# Side-chain substitutions in a minibinder against RecX

The target was the bacterial regulatory protein RecX.

Target sequence: MTRGQTGRDALTVALNYLSSRPRSVFEVRTKLKDKGFESVEIDGAVSRLIEAGYLNDEKFAVSLVESRLRFKNWGPAKIARDLEKKGIPKETIARILSGSTVASNAAAREAARKWMKKNRLSPPLERRETERAFRFLSSRGFPPSLIFEVIKEMSRDAPQVPTDEL

Starting minibinder sequence: MEKLAKKFQKAVKAFKKSPNKKKALKKVKKLFKKAMDESFYNDDDDWDNLLEVMVEIIKALEELV

All structures and outcomes described here were computed, and none was measured in an experiment.

## 1. F40D + V55M

With F40D + V55M, predicted binding was much weaker than for the starting design. In the binder's second helix, F40 had packed against target K72, N73, A111, K114, F136 and R140, while V55, in the third helix, had rested on target F71. The variant could not be placed reliably. Replacing an extensively packed ring with a small, charged group was the likelier cause, although the substitutions were not separated.

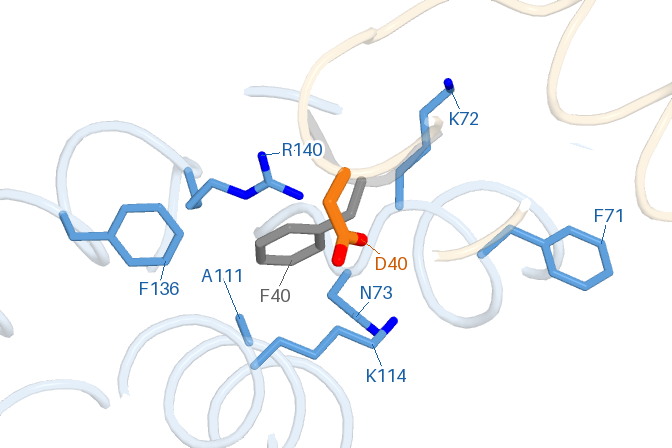
F40D laid onto the earlier design's pose near target K72, K114, F136 and R140, with the old side chain gray, the new one orange and target residues blue. Dashes in these pictures mark polar contacts in a single prediction; the text follows the consensus of the predictions, so the two can differ.

## 2. D43F + D44Y

The modelled interface deteriorated sharply with D43F + D44Y, in the loop between the binder's second and third helices. D43 had lain against target W74 and formed a salt bridge with K78, whereas D44 had only grazed K72. No dependable binding pose emerged. Lost charge or added bulk beside this basic surface could have been responsible.

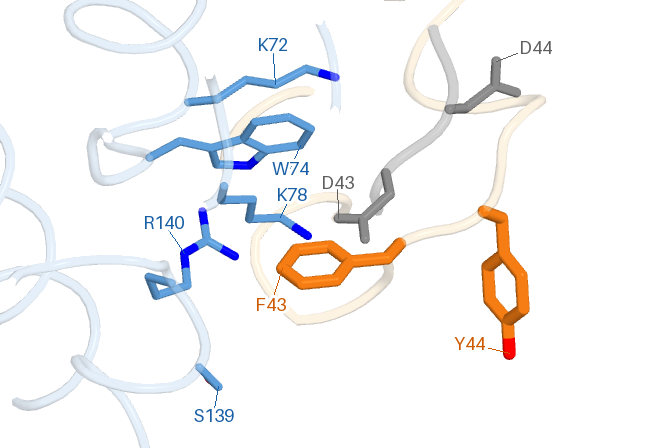
D43F + D44Y with target K72, W74, K78 and R140.

## 3. D45G

D45G weakened predicted binding relative to the starting design. This loop aspartate had formed salt bridges with target R68 and K86, despite lying near the like-charged D82. Glycine cannot pair with these charges, and the variant's placement was uncertain, suggesting that the starting design relied on that attraction.

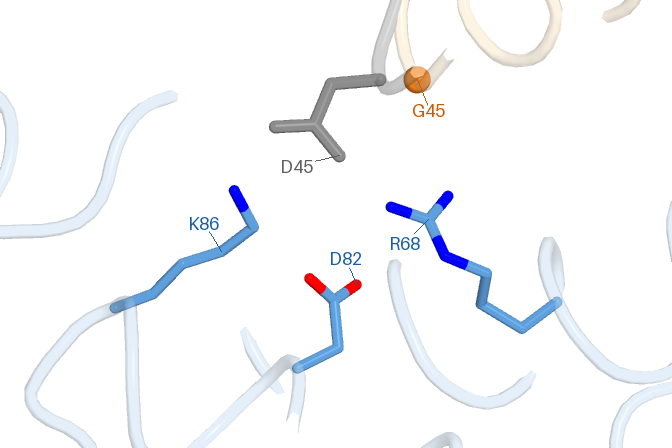
D45G with target R68, D82 and K86.

## 4. S39V

Predicted binding was far weaker after S39V, in the binder's second helix. S39 had hydrogen-bonded to target K72 through both backbone and side chain. Valine lacks the hydroxyl, which may have mattered in this background, but the model gave no trustworthy pose to inspect.

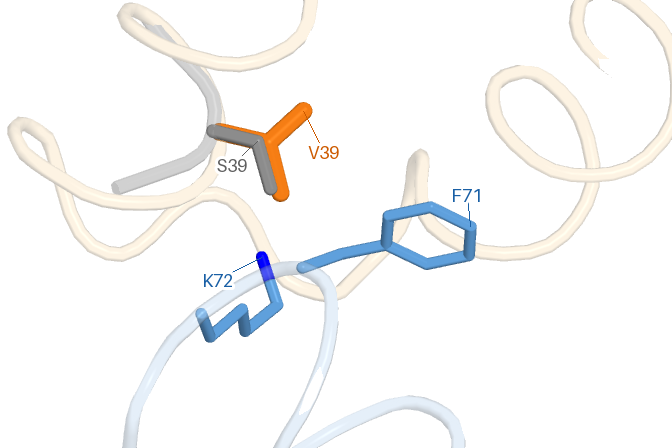
S39V laid onto the earlier design's pose beside target F71 and K72.

## 5. Y41W + N49F

Y41W + N49F improved the modelled interface, and this became the best design so far. In the binder's second helix, W41 kept the tyrosine's packing on target K118 and also reached F136. In the third helix, F49 covered target P22 as well as R21, which the asparagine had already touched. Larger aromatic surfaces plausibly suited these rings and long side chains, though neither substitution could be credited alone.

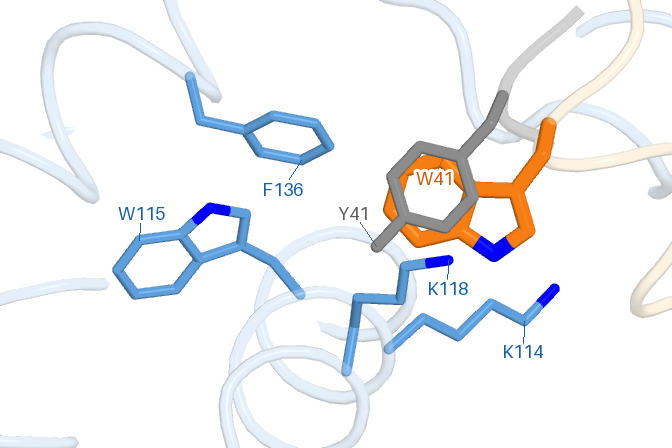
Y41W with target K114, W115, K118 and F136.

## 6. D48E

Lengthening an acid in the binder's third helix, D48E, made predicted binding weaker than in design 5. Like the aspartate, E48 packed on target S67, F71 and K72 and formed salt bridges with R68 and K72; it also packed on R68. However, binder S39 lost a hydrogen bond to K72. The extra methylene may have disturbed the fit around that lysine.

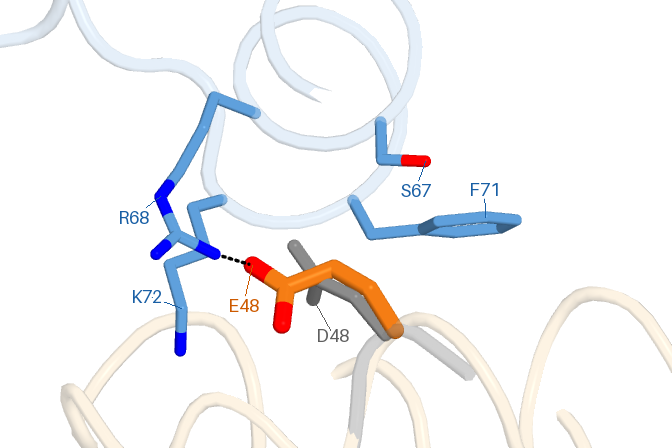
D48E with target S67, R68, F71 and K72.

## 7. D44Q

D44Q left predicted binding essentially unchanged, and design 5 remained the best so far. Aspartate and glutamine alike only brushed target K72 from the binder's loop, so the charge at this position appeared dispensable.

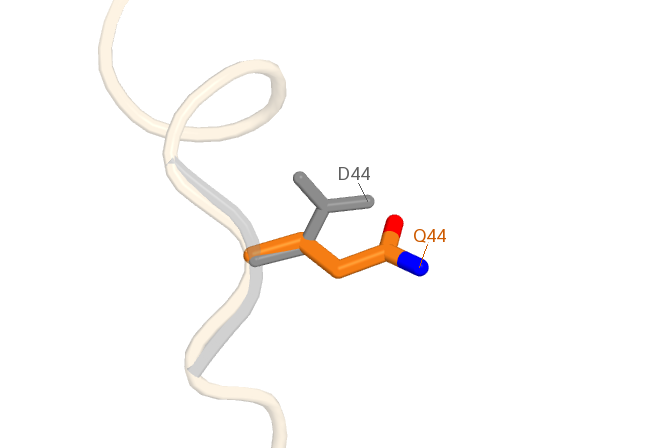
D44Q, with no target residue close enough to be drawn.

## 8. D45G

Made in design 5, D45G had no appreciable effect on the modelled interface and was not retained. Binder D45 had paired with target R21, R68 and K86 while sitting near the acidic E27 and D82; glycine merely skimmed K72. The neighbouring binder residue D46 gained packing on R21 and a salt bridge with R68, although it too approached E27. It seemed to stand in for the missing acid.

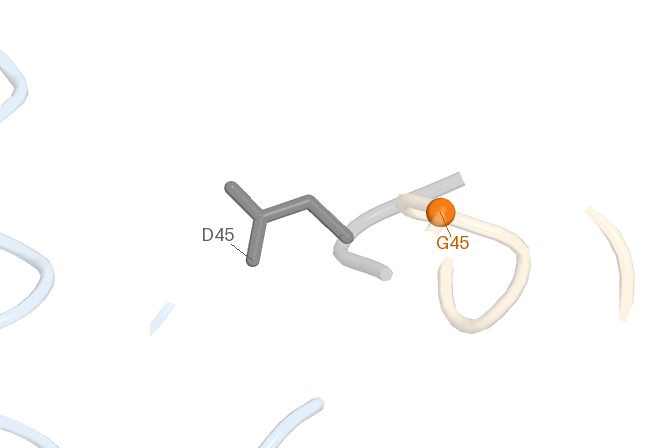
D45G with the old binder laid onto the new pose and no target residue near enough to be drawn.

## 9. D45P + D48E

D45P + D48E greatly weakened predicted binding compared with design 5, leaving no credible pose. The binder lost the D45 side chain that had paired with target R21, R68 and K86, and the acid facing R68 and K72 was lengthened. Since D48E alone had cost less, proline probably added to the damage, perhaps by constraining the loop.

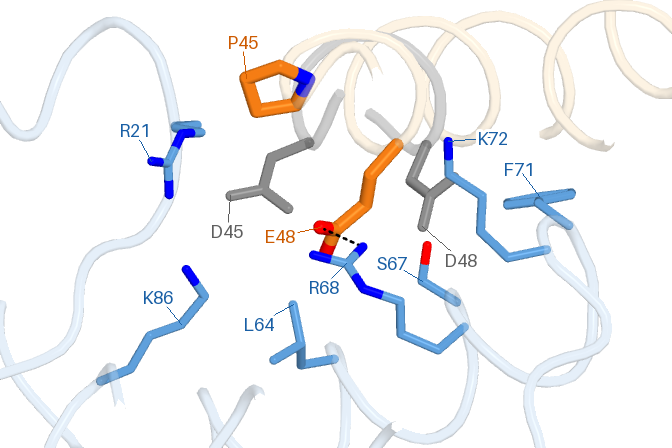
D45P + D48E with target R21, S67, R68, K72 and K86.

## 10. S39V

Introduced into design 5, S39V strengthened predicted binding and gave the best design so far. V39 kept the backbone hydrogen bond to target K72 and replaced the hydroxyl's bond with packing. The binder's loop contacts also shifted: D43 gained a hydrogen bond to target W74 and a salt bridge with R140, while D45 left R21, R68 and the like-charged D82 and made a backbone hydrogen bond to K72. The contrast with design 4 suggested that valine helped only with the support of W41, F49 or both.

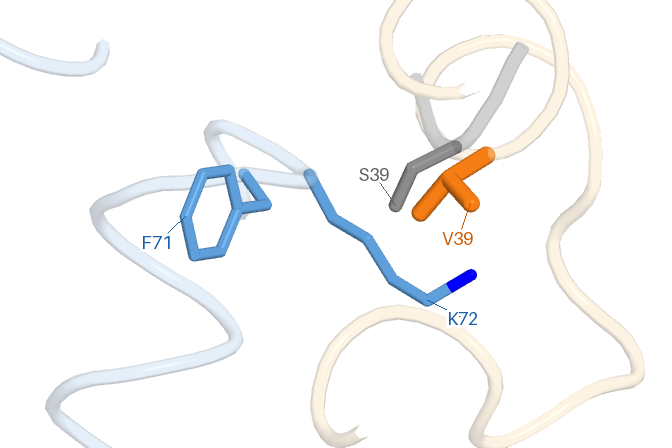
S39V with target F71 and K72.

## 11. D45F + D48S

Relative to design 10, the modelled interface deteriorated severely with D45F + D48S. Binder D45 had formed a salt bridge with target K72, and D48 had paired with R68 and hydrogen-bonded to S67. No reliable pose was found. Removing both acids from a basic patch was a plausible cause, as was the bulk of phenylalanine.

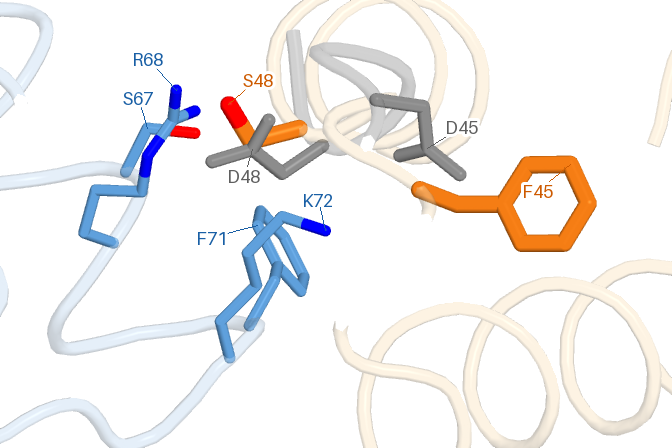
D45F + D48S laid onto the earlier design's pose near target S67, R68, F71 and K72.

## 12. E52V

Predicted binding was about the same with E52V, which was not carried forward. In the binder's third helix, valine gave up the glutamate's salt bridge with target R70 but still packed on F71. Either the salt bridge contributed little, or nonpolar packing made up for it.

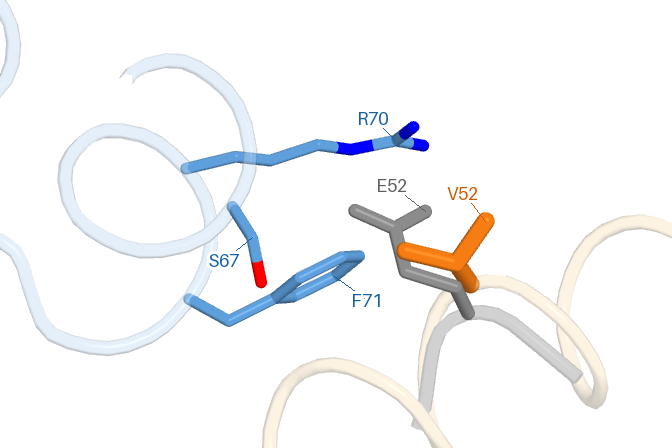
E52V with target S67, R70 and F71.

## 13. D43E + D48Y

D43E + D48Y made predicted binding much weaker than in design 10. Binder E43 retained packing on target W74 and the salt bridge with K78, but lost the hydrogen bond to W74 and the pairing with R140. Y48 lay against target R21, L64 and S67, abandoning R68, F71 and K72, and binder D45 also lost its bonds to K72. The new aromatic packing apparently could not replace this polar network.

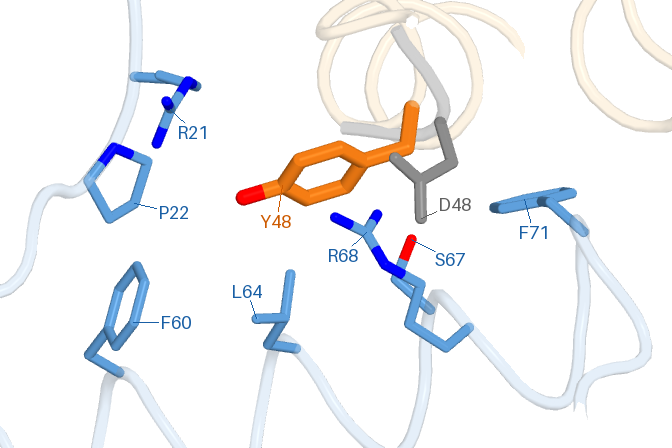
D48Y with target R21, L64, S67, R68 and F71.

## 14. V39I + E52N

The modelled interface deteriorated with V39I + E52N. Binder I39 reached target F71 but lost the backbone hydrogen bond to K72, while N52 lost the salt bridge with R70 and scarcely met S67 or F71. The binder's D43 hydrogen bond to W74 and D45 salt bridge with K72 also disappeared. Given the tolerance of E52V, poorer packing at position 52 or displacement by isoleucine seemed likelier causes than lost charge.

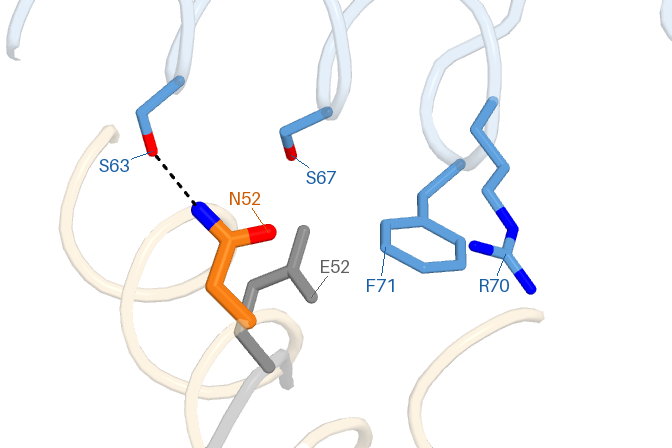
E52N with target S63, S67, R70 and F71.

## 15. D48W + E52Y

With D48W + E52Y, predicted binding was weaker than in design 10. Binder W48 spread across target R21, F60, S63, L64, S67 and R68, but could form no salt bridge, and Y52 left R70 and F71 to hydrogen-bond with E66. Binder D45 paired with R21 and R68, near the like-charged E27, while D43 lost W74 and K78. The large rings seemed to gain surface at the expense of the established fit.

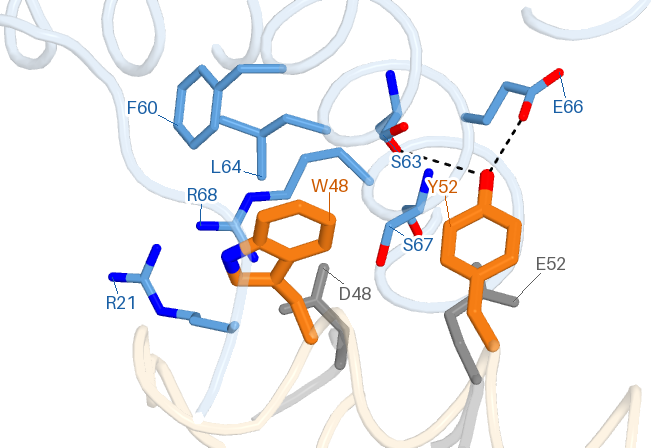
D48W + E52Y with target R21, F60, L64, E66, S67 and R68.

## 16. E52P

E52P weakened predicted binding, so design 10 remained the best so far. Proline still packed on target F71 and lacked the salt bridge with R70, just as valine had. Here, however, binder V39 and N42 lost backbone hydrogen bonds to target K72 and F40 lost its packing there, although D44 gained a backbone bond. Proline, which cannot donate a helical hydrogen bond, may have distorted the third helix.

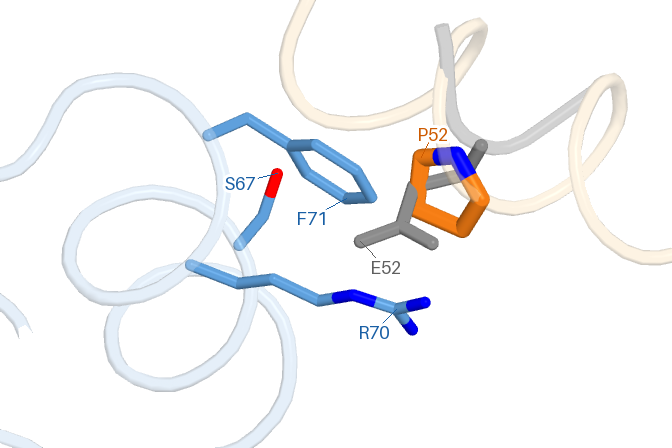
E52P with target S67, R70 and F71.

## 17. D45G

In design 10, D45G improved the modelled interface, producing the best design so far. G45 kept the backbone hydrogen bond to target K72, and binder D43 took over the salt bridge with that lysine. Binder V39 and N42 lost their backbone bonds to K72, and D43 its hydrogen bond to W74, so the contacts did not fully explain the gain. Taken with designs 3 and 8, the result suggested that glycine was acceptable when a neighbouring acid could take over the aspartate's role.

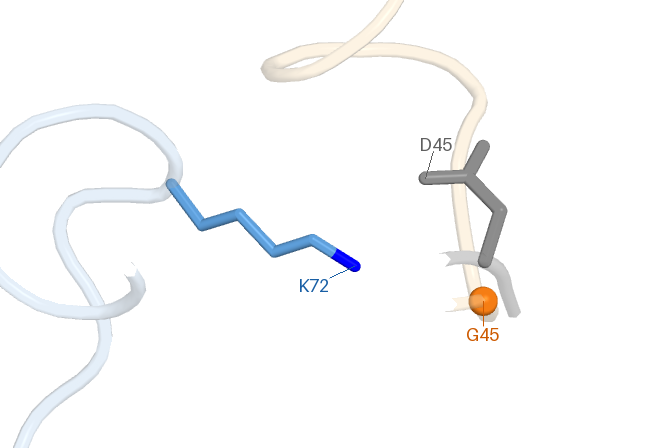
D45G beside target K72.

## 18. L51S

Predicted binding was far weaker with L51S than in design 17. From the binder's third helix, L51 had packed on target F71, and without it the binder's position became uncertain. A small, polar serine presumably covered that ring poorly, and may also have loosened the binder's own helix packing.

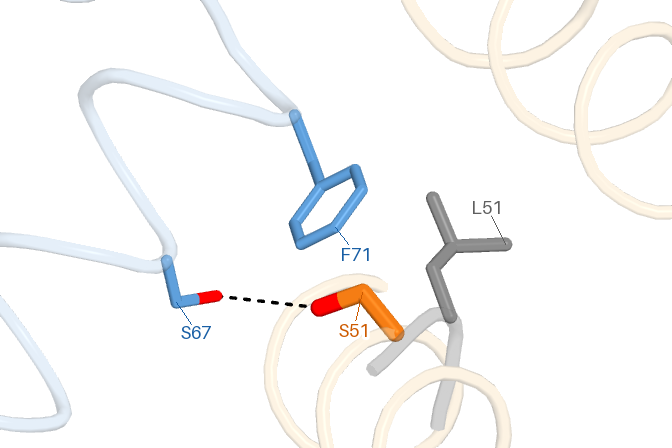
L51S with target S67 and F71.

## 19. D48G

D48G caused a large deterioration of the modelled interface relative to design 17. Binder D48 had hydrogen-bonded to target S67 and the R68 backbone, paired with the R68 side chain, and packed on F71 and K72. Glycine made only glancing contact with S67 and F71, and binder G45 lost its bond to K72 and F49 its packing on S67. The aspartate appeared to organize this region, although glycine may also have destabilized the helix.

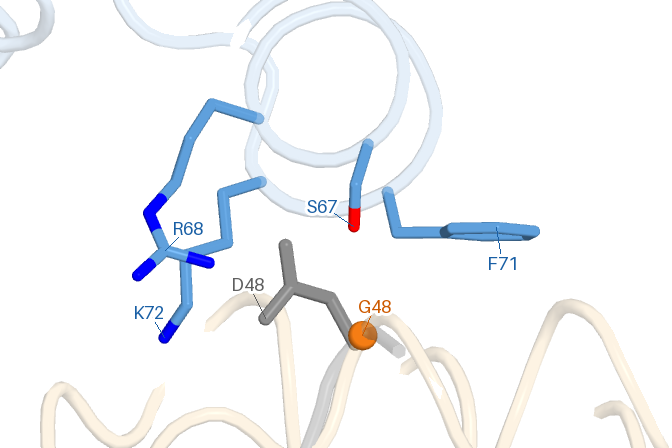
D48G with target S67, R68, F71 and K72.

## What the predictions favored against RecX

The best design overall was design 17, carrying S39V + Y41W + D45G + N49F. Its interface was modelled with confidence, and its predicted binding was much stronger than that of the starting design.

Final sequence: MEKLAKKFQKAVKAFKKSPNKKKALKKVKKLFKKAMDEVFWNDDGDWDFLLEVMVEIIKALEELV

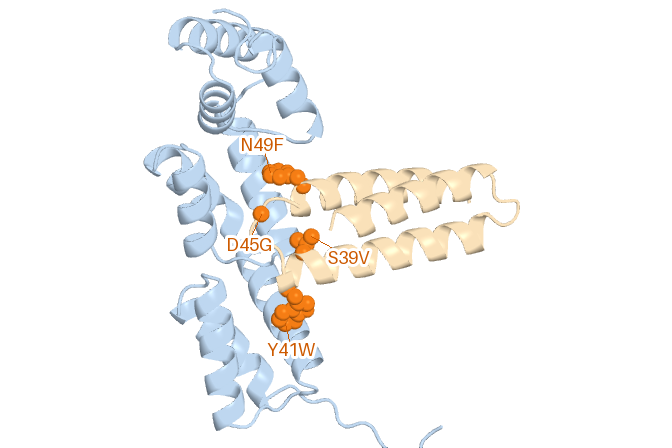
The final complex, with the target pale blue, the binder pale orange and side chains that differ from the start shown as orange spheres.

The predictions favored nonpolar packing on either side of an acidic loop. Binder F40 lay among target K72, N73, A111, K114, F136 and R140, with V39 against K72. Aromatic residues at binder positions 41 and 49, tested only together, covered target K118 and F136, and R21, P22, S63, L64 and S67, respectively. Target F71 drew nonpolar contacts from binder M36, L51 and V55, with L51 directly shown to matter in the models.

Among the binder's acids, the clearest preference was for aspartate at position 48, against target S67 and R68; even glutamate weakened predicted binding. D43 paired with target K72, and D46 with R21, R68 and K86. Binder position 44 tolerated glutamine and position 52 valine, whereas V39 and G45 helped only after other substitutions were in place.

The predictions argued against replacing D48, putting a small polar residue at 51 or placing proline at 52. Less directly, since they came in pairs, they disfavored an acid at 40 and aromatic residues or proline in the loop at positions 43 to 45.